The starting design is an 85-residue minibinder against a YdhG-like domain-containing protein from Novosphingobium sp.

Target sequence: MEDAEARLEAALVKYLPGVAAIGRSAIKRLRGRFPACDALVYDNYQALAVSISPDGKTGSAFISVALYPRWITLFFLHGAGLSDPDGILAGSGAAVRSLRLARAEDLDHPAIRALVDAAEAAAILPDPAREGRLVMKSMSARQRPRRPE

Starting binder sequence: KEEFEEIQEEVEERFEGTSDSLEWLDSAFDLFDEEDFEEAPTEEDVEEVIDSVDIEDFLFFLFLNVKDEDLAAKYIKLFLKKADQ

Structure prediction before any mutation:
Amino acid sequence: MEDAEARLEAALVKYLPGVAAIGRSAIKRLRGRFPACDALVYDNYQALAVSISPDGKTGSAFISVALYPRWITLFFLHGAGLSDPDGILAGSGAAVRSLRLARAEDLDHPAIRALVDAAEAAAILPDPAREGRLVMKSMSARQRPRRPE
Amino acid sequence: KEEFEEIQEEVEERFEGTSDSLEWLDSAFDLFDEEDFEEAPTEEDVEEVIDSVDIEDFLFFLFLNVKDEDLAAKYIKLFLKKADQ
Repeated sequence: MEDAEARLEAALVKYLPGVAAIGRSAIKRLRGRFPACDALVYDNYQALAVSISPDGKTGSAFISVALYPRWITLFFLHGAGLSDPDGILAGSGAAVRSLRLARAEDLDHPAIRALVDAAEAAAILPDPAREGRLVMKSMSARQRPRRPE
Repeated sequence: KEEFEEIQEEVEERFEGTSDSLEWLDSAFDLFDEEDFEEAPTEEDVEEVIDSVDIEDFLFFLFLNVKDEDLAAKYIKLFLKKADQ
């Protein structure tokens, strides 16, 4: 038996220590911000991703964080509808916007916090009494190296 | 792009609740830089994933792993083909 926390940690340690530390902290901050939501883990071919889902379904997620070998991206999955007066979001498609995190504390930066607040306000959130779970959704058998070569 | 739109319509006709995941994937083609992806997953890699996930998780896999619109359409067709079996 392996609990989801241990499996997430095993996936994180595949990364360079600096990237893993930022990713671990960012995931913890997002889960702490949305404790009633599930955190869905995808240890995929290109990246380790964690999505915040109000009901455990992938399609209900509204924020995701993905670790790549050299950086971490925060996705606003319905980001096209967010006001971005400081122009810090990337993307031009119909739905998703993103930004790169330099540090986990960036989630507390006023402009980024405002975007997270707006995403929260737009989301259909569960009952605050719900206990969010960490769920291992998928793991690719073959993965690109998590550390630069 | 016309081919990807046709496959989106087919997925939406066959599966409920996929509209958001498809829009995420459509956004991905303009969102990711070349440096985000070094090598796309092969058909063999994708077939292994298809056997273990439902359509929503598969579309999210494509969102995270495939930047090329034509390749994404190809892999969705592969999913649909296996779903018919």

All structures and binding effects described here are computed, and none is measured.

Binder helix 2 lies along the target, with W24 against target T58, G59, A61, L77, H78 and V96, and S27 hydrogen-bonding to the target backbone at A94, A95 and V96. Binder D36 and E38, in the following loop, form salt bridges with target R100 and R144, while D45 in helix 3 pairs with target R142. Helix 4 supplies a hydrophobic face: F60 meets target Y42 and T58, and F63 meets target F75, L77 and V96. Each step below makes several swaps in the binder and is compared with the incumbent, the best design so far.

## Step 1: D36E, F37L

D36E with F37L is predicted to be harmless but brings no gain, so the starting design stays. In the binder loop, E36 keeps the contact with target W71 and the salt bridge to R100, and L37 still meets target Q46. The loop appears to tolerate a longer acid and a smaller hydrophobe.

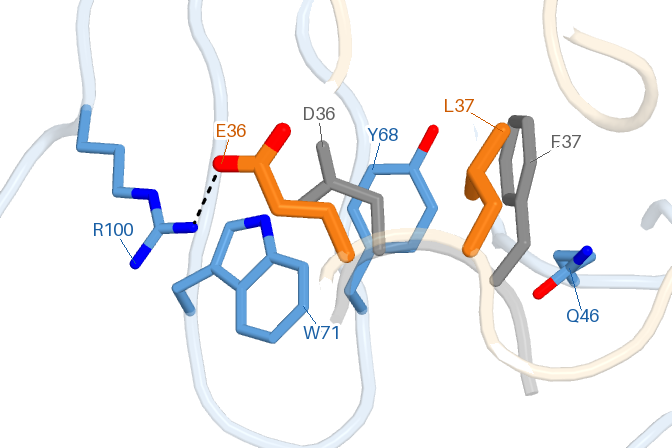
D36E and F37L beside target Q46, Y68, W71 and R100, with old side chains in gray, new ones in orange and target residues in blue. Dashes in these pictures mark polar contacts in a single prediction; some don't hold up in repeat predictions, and the text doesn't count them.

## Step 2: F37Y, F60H

The F37Y and F60H variant comes out behind in the prediction and is dropped. Y37 only grazes target Q46. H60 retains target Y42 and T58 as neighbors, but its smaller, more polar ring may suit them less well than phenylalanine.

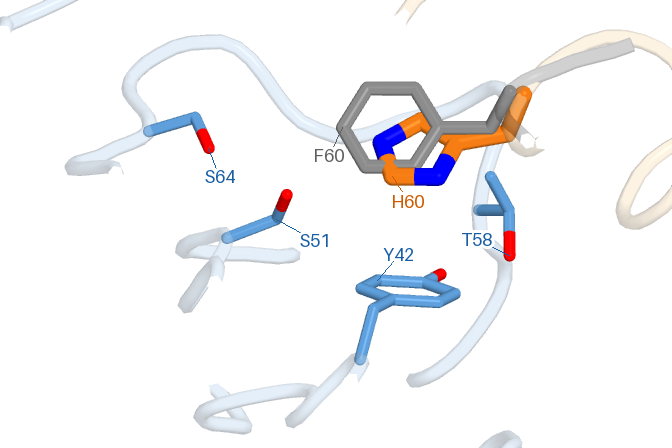
F60H with target Y42, S51, T58 and S64.

## Step 3: S27D, A40L

S27D with A40L ranks higher and becomes the incumbent. In helix 2, D27 preserves the hydrogen bonds to the backbone of target A94, A95 and V96 and adds contact with G93. A carboxylate is a good acceptor for the backbone NH groups of a loop, which may explain the gain. Binder E23 also settles against target A94 and A95, although E38 loses its salt bridge to target R144. L40 stays marginal, but its contribution cannot be separated.

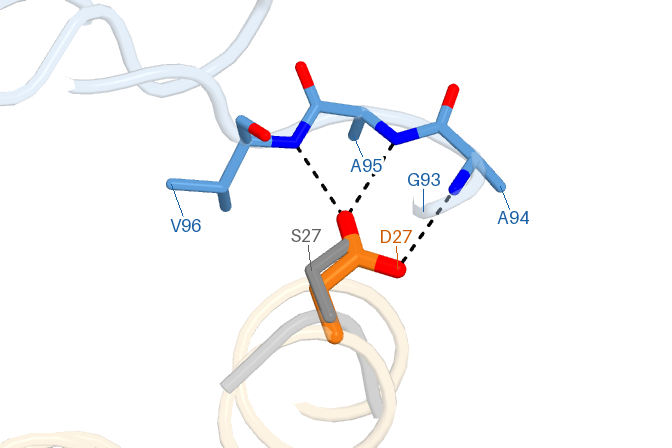
S27D with target G93, A94, A95 and V96.

## Step 4: D20N, E23D, L31P, D45Y

Together, D20N, E23D, L31P and D45Y are computed to be unfavorable and are not kept. N20 trades target H78 for a hydrogen bond to the G59 backbone, and the shorter D23 withdraws from target A94 and A95. P31 loses target F75 and probably strains helix 2. The new binder tyrosine hydrogen-bonds to target S140 and the target Y45 backbone, but gives up the R142 salt bridge.

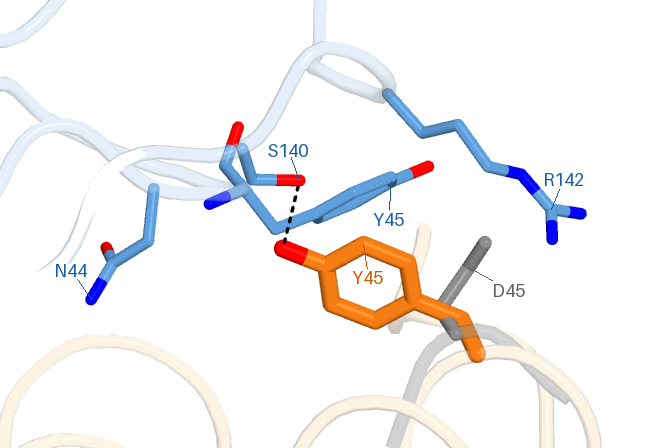
D45Y with target N44, Y45, S140 and R142.

## Step 5: S21L, W24Q, S52K

S21L, W24Q and S52K come out ahead in the prediction, and all are carried forward. Q24 keeps the hydrogen bond to the target L77 backbone and still touches L77 and V96, while L21 takes over the tryptophan's contacts with target T58 and G59. The two residues thus seem to divide the work of one bulky ring. In helix 3, the long K52 reaches the backbone of target M139, where serine had no lasting contact.

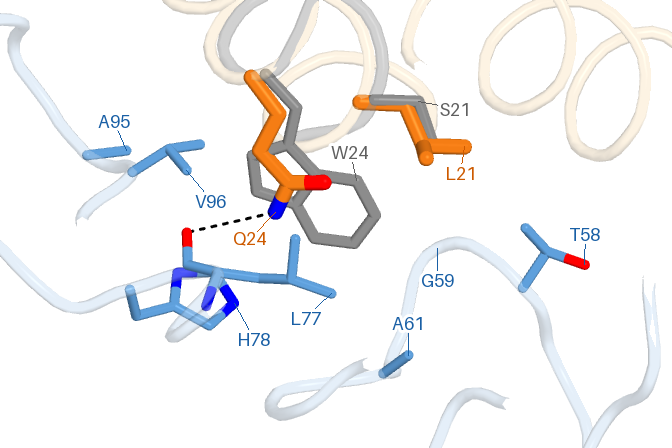
W24Q and S21L with target T58, G59, A61, L77, H78, A95 and V96.

## Step 6: L21T, F32Q, E39I

The set L21T, F32Q and E39I is predicted to be very harmful and is discarded. T21 hardly reaches target G59, and both Q32 and its binder neighbor L31 lose target F75. I39 keeps a backbone hydrogen bond to target Q46 but cannot continue the glutamate's salt bridge to R142. Binder D36 also loses its pairing with target R100, so hydrophobic and charge contacts disappear together.

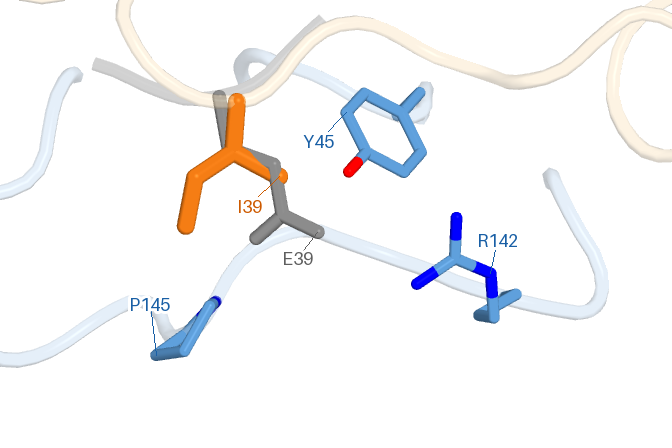
E39I with target Y45, R142 and P145.

## Step 7: E38K, D45Y, F61M

With E38K, D45Y and F61M, the design ranks far lower, and the incumbent stands. The pose shifts: neither K38 nor the new tyrosine holds a target contact, and M61 only brushes target N44. Removing two acids and adding a lysine near target R142 and R144 plausibly spoils the charge match.

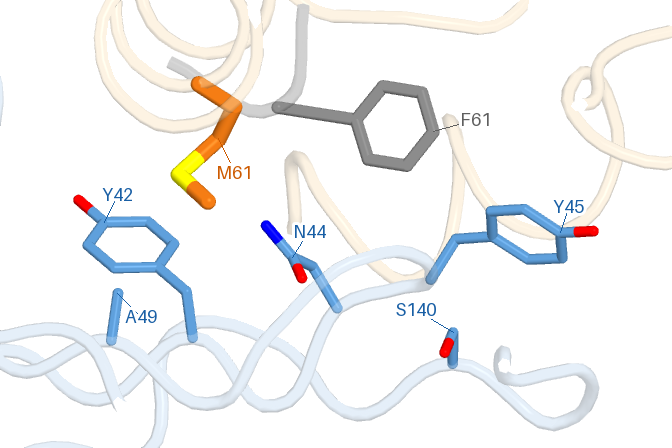
F61M with target Y42, N44, Y45, A49 and S140.

## Step 8: E48V, F63Y

E48V with F63Y is computed to be unfavorable and is set aside. In helix 3, V48 cannot make the glutamate's hydrogen bond to the target A141 backbone, and binder K52 lets go of target M139. Y63 keeps target F75 and V96 but loses L77, and its hydroxyl may be ill suited to this nonpolar patch.

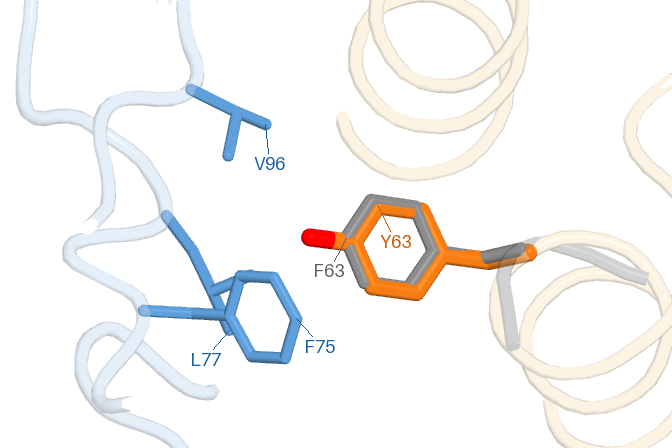
F63Y with target F75, L77 and V96.

## Step 9: E48L, F60Q

The pair E48L and F60Q ranks lower, leaving the incumbent unchanged. L48 parts from target A141, and binder K52 again loses target M139, suggesting that the glutamate helps position this stretch. Q60 stays beside target Y42 and T58 and gains a hydrogen bond to N44, but offers no aromatic surface.

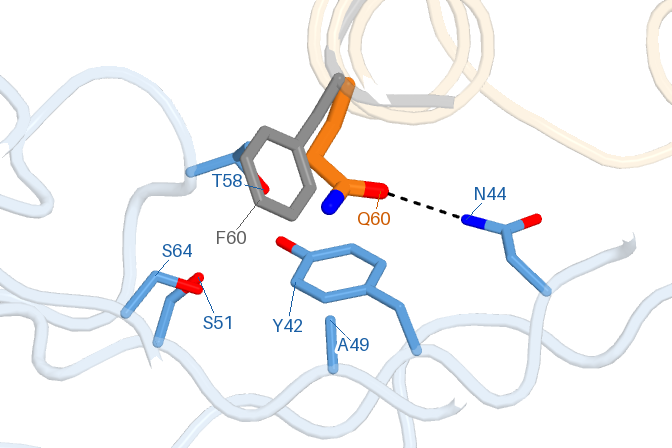
F60Q with target Y42, N44, A49, S51, T58 and S64.

## Step 10: E38R, D45E, E56L, F60Y

E38R, D45E, E56L and F60Y come out far behind in the prediction, and none is retained. In helix 4, L56 forfeits a salt bridge with target K57 and hydrogen bonds to the T58 and G59 backbone. R38 finds no stable partner and may be repelled by target R144. E45 preserves the salt bridge to target R142, and Y60 adds hydrogen bonds to target S51 and S64, yet these do not rescue the variant.

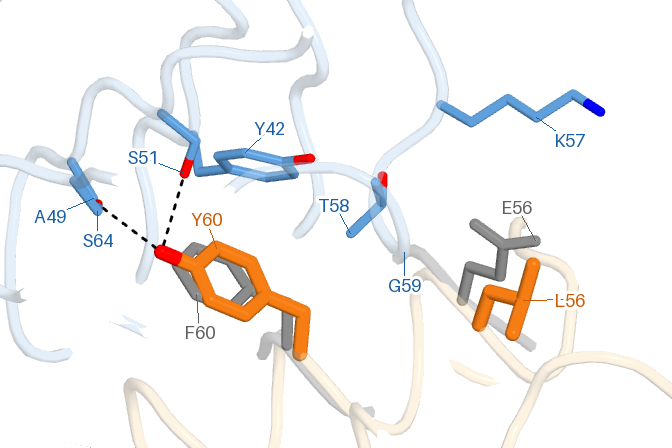
F60Y and E56L with target Y42, A49, S51, K57, T58, G59 and S64.

## Step 11: E38D, L64V

The predicted effect of E38D and L64V is neutral, and the incumbent remains. D38 gives up only a faint contact with target R144. V64, like the leucine, sits loosely near target Q46, A49 and Y68, so there is apparently little to lose at either position.

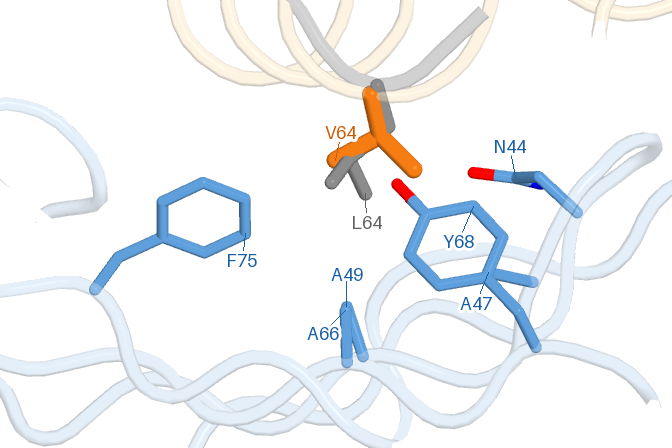
L64V with target N44, A47, A49, A66, Y68 and F75.

## Step 12: L40V, F61P

L40V with F61P ranks far lower and is rejected. The variant cannot be placed reliably on the target, so its contacts are unknown. L40 was peripheral, whereas F61 rested against target N44 from within helix 4. Proline lacks the backbone NH that a helix needs, making it the likelier cause.

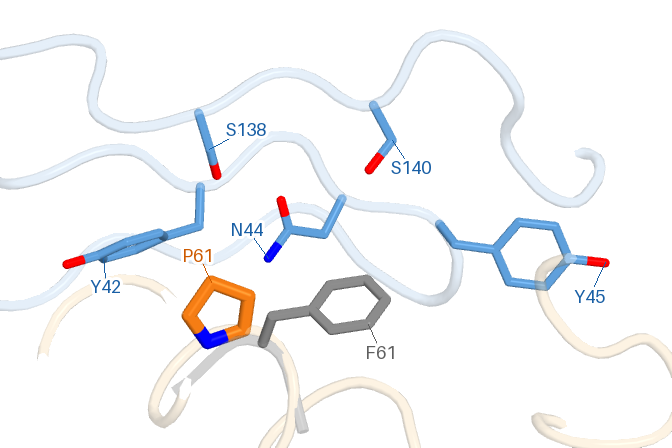
F61P with target Y42, N44, Y45, S138 and S140.

## Step 13: D27V, K52P

Combining D27V and K52P is predicted to be strongly harmful, so the incumbent holds. V27 still touches the target loop, but its nonpolar side chain loses the hydrogen bonds to the A94, A95 and V96 backbone. P52 loses target M139 and may distort helix 3, where E48 also loses its bond to target A141.

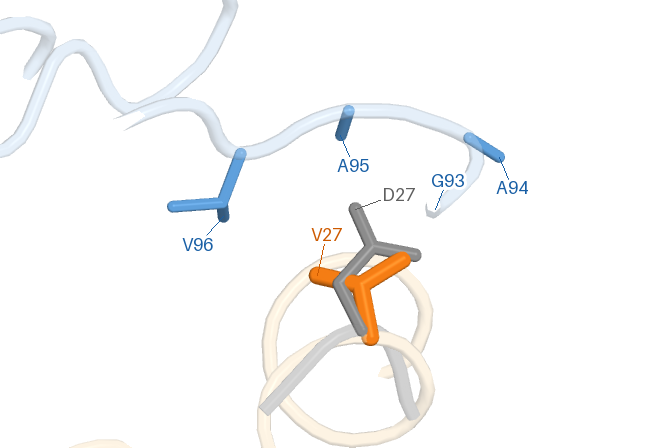
D27V with target G93, A94, A95 and V96.

## Step 14: E2S, E23K, D30E, E38P

The swaps E2S, E23K, D30E and E38P are computed to be favorable and form the new incumbent. In helix 2, the longer E30 reaches the backbone of target S92 and G93, extending the hydrogen bonding along the loop that D27 holds. P38 rests against target R144 and may stiffen the binder loop. S2 stays clear of the target, while K23 largely withdraws from target A94 and A95. No single swap can be credited.

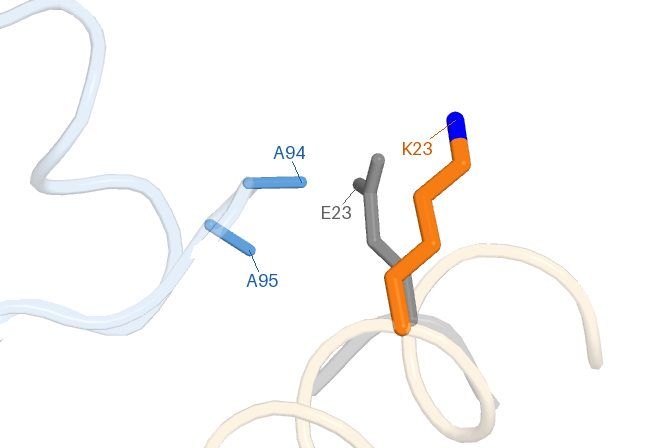
E23K with target A94 and A95.

## Step 15: D20E, D57P

In the prediction, D20E with D57P comes out far behind and is dropped. No trustworthy binding arrangement emerges. In the incumbent, D20 touches target H78, and D57 hydrogen-bonds to target T58 and pairs with K137. Proline can form neither side-chain bond and may disturb helix 4, so it is more suspect than the conservative D20E.

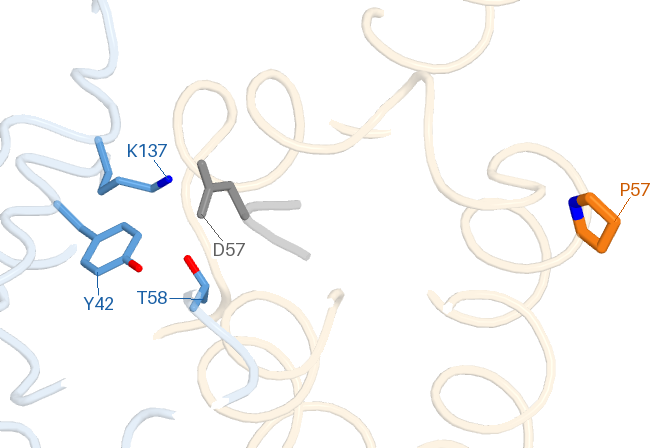
D57P with target Y42, T58 and K137, the variant being laid onto the earlier design's pose.

## Step 16: L40I, D45N, E48M, E56N

The variant with L40I, D45N, E48M and E56N ranks lower and is not adopted. I40 remains peripheral. N45 and M48 still touch target R142 and A141, respectively, but lose the salt bridge and the backbone hydrogen bond. The shorter N56 no longer bonds to the target T58 and G59 backbone. Proximity alone seems not to replace these acidic contacts.

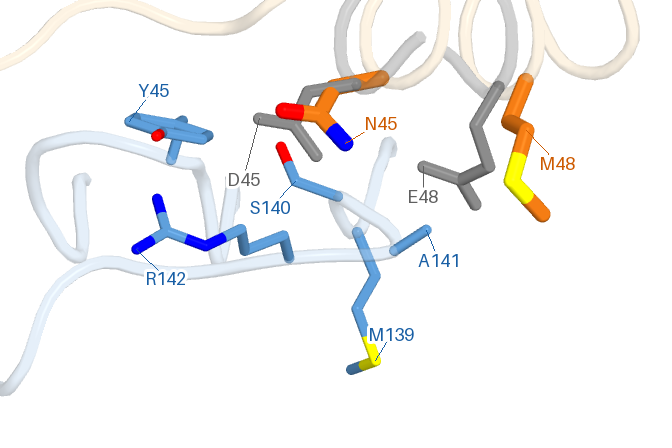
D45N and E48M with target Y45, M139, S140, A141 and R142.

## The final design and what the target favors

The best design is the incumbent from step 14, which carries the swaps of steps 3, 5 and 14. It ranks far higher than the start, and its interface is predicted with confidence.

Final binder sequence: KSEFEEIQEEVEERFEGTSDLLKQLDDAFELFDEEDFPELPTEEDVEEVIDKVDIEDFLFFLFLNVKDEDLAAKYIKLFLKKADQ

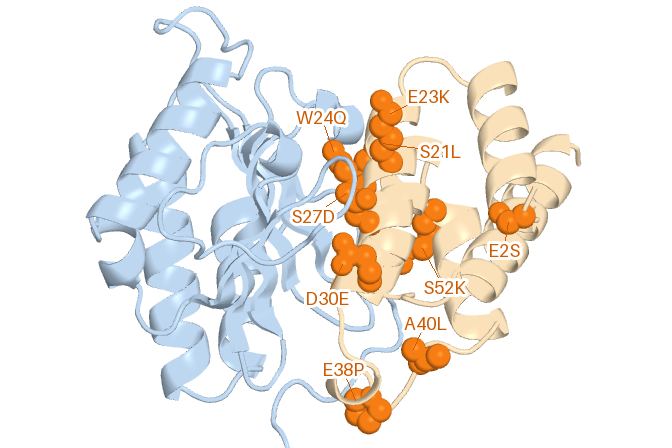
The final complex, with the target in pale blue, the binder in pale orange and side chains that differ from the start as orange spheres.

Because swaps come in groups, preferences at single positions are inferences. The predictions favor acids that hydrogen-bond to the target's loop backbone: binder D27 and E30 at target S92 to V96, E48 at target A141, and E56 at target T58 and G59. They also favor acids opposite basic residues, with binder D36, D45 and D57 pairing with target R100, R142 and K137. Binder Q24 and K52 add bonds to the backbone of target L77 and M139.

Between these polar anchors, the predictions favor nonpolar side chains: binder L21 near target G59, F32 and F63 at target F75, F60 at target Y42 and T58, and F61 at target N44. Binder positions 37 and 64 accept smaller hydrophobes without predicted gain or loss.

The changes to avoid are removing the anchoring acids, making those phenylalanines more polar, and placing a positive charge at binder position 38, near target R144. Proline is accommodated at that loop position, but every variant that puts one in a helix ranks lower.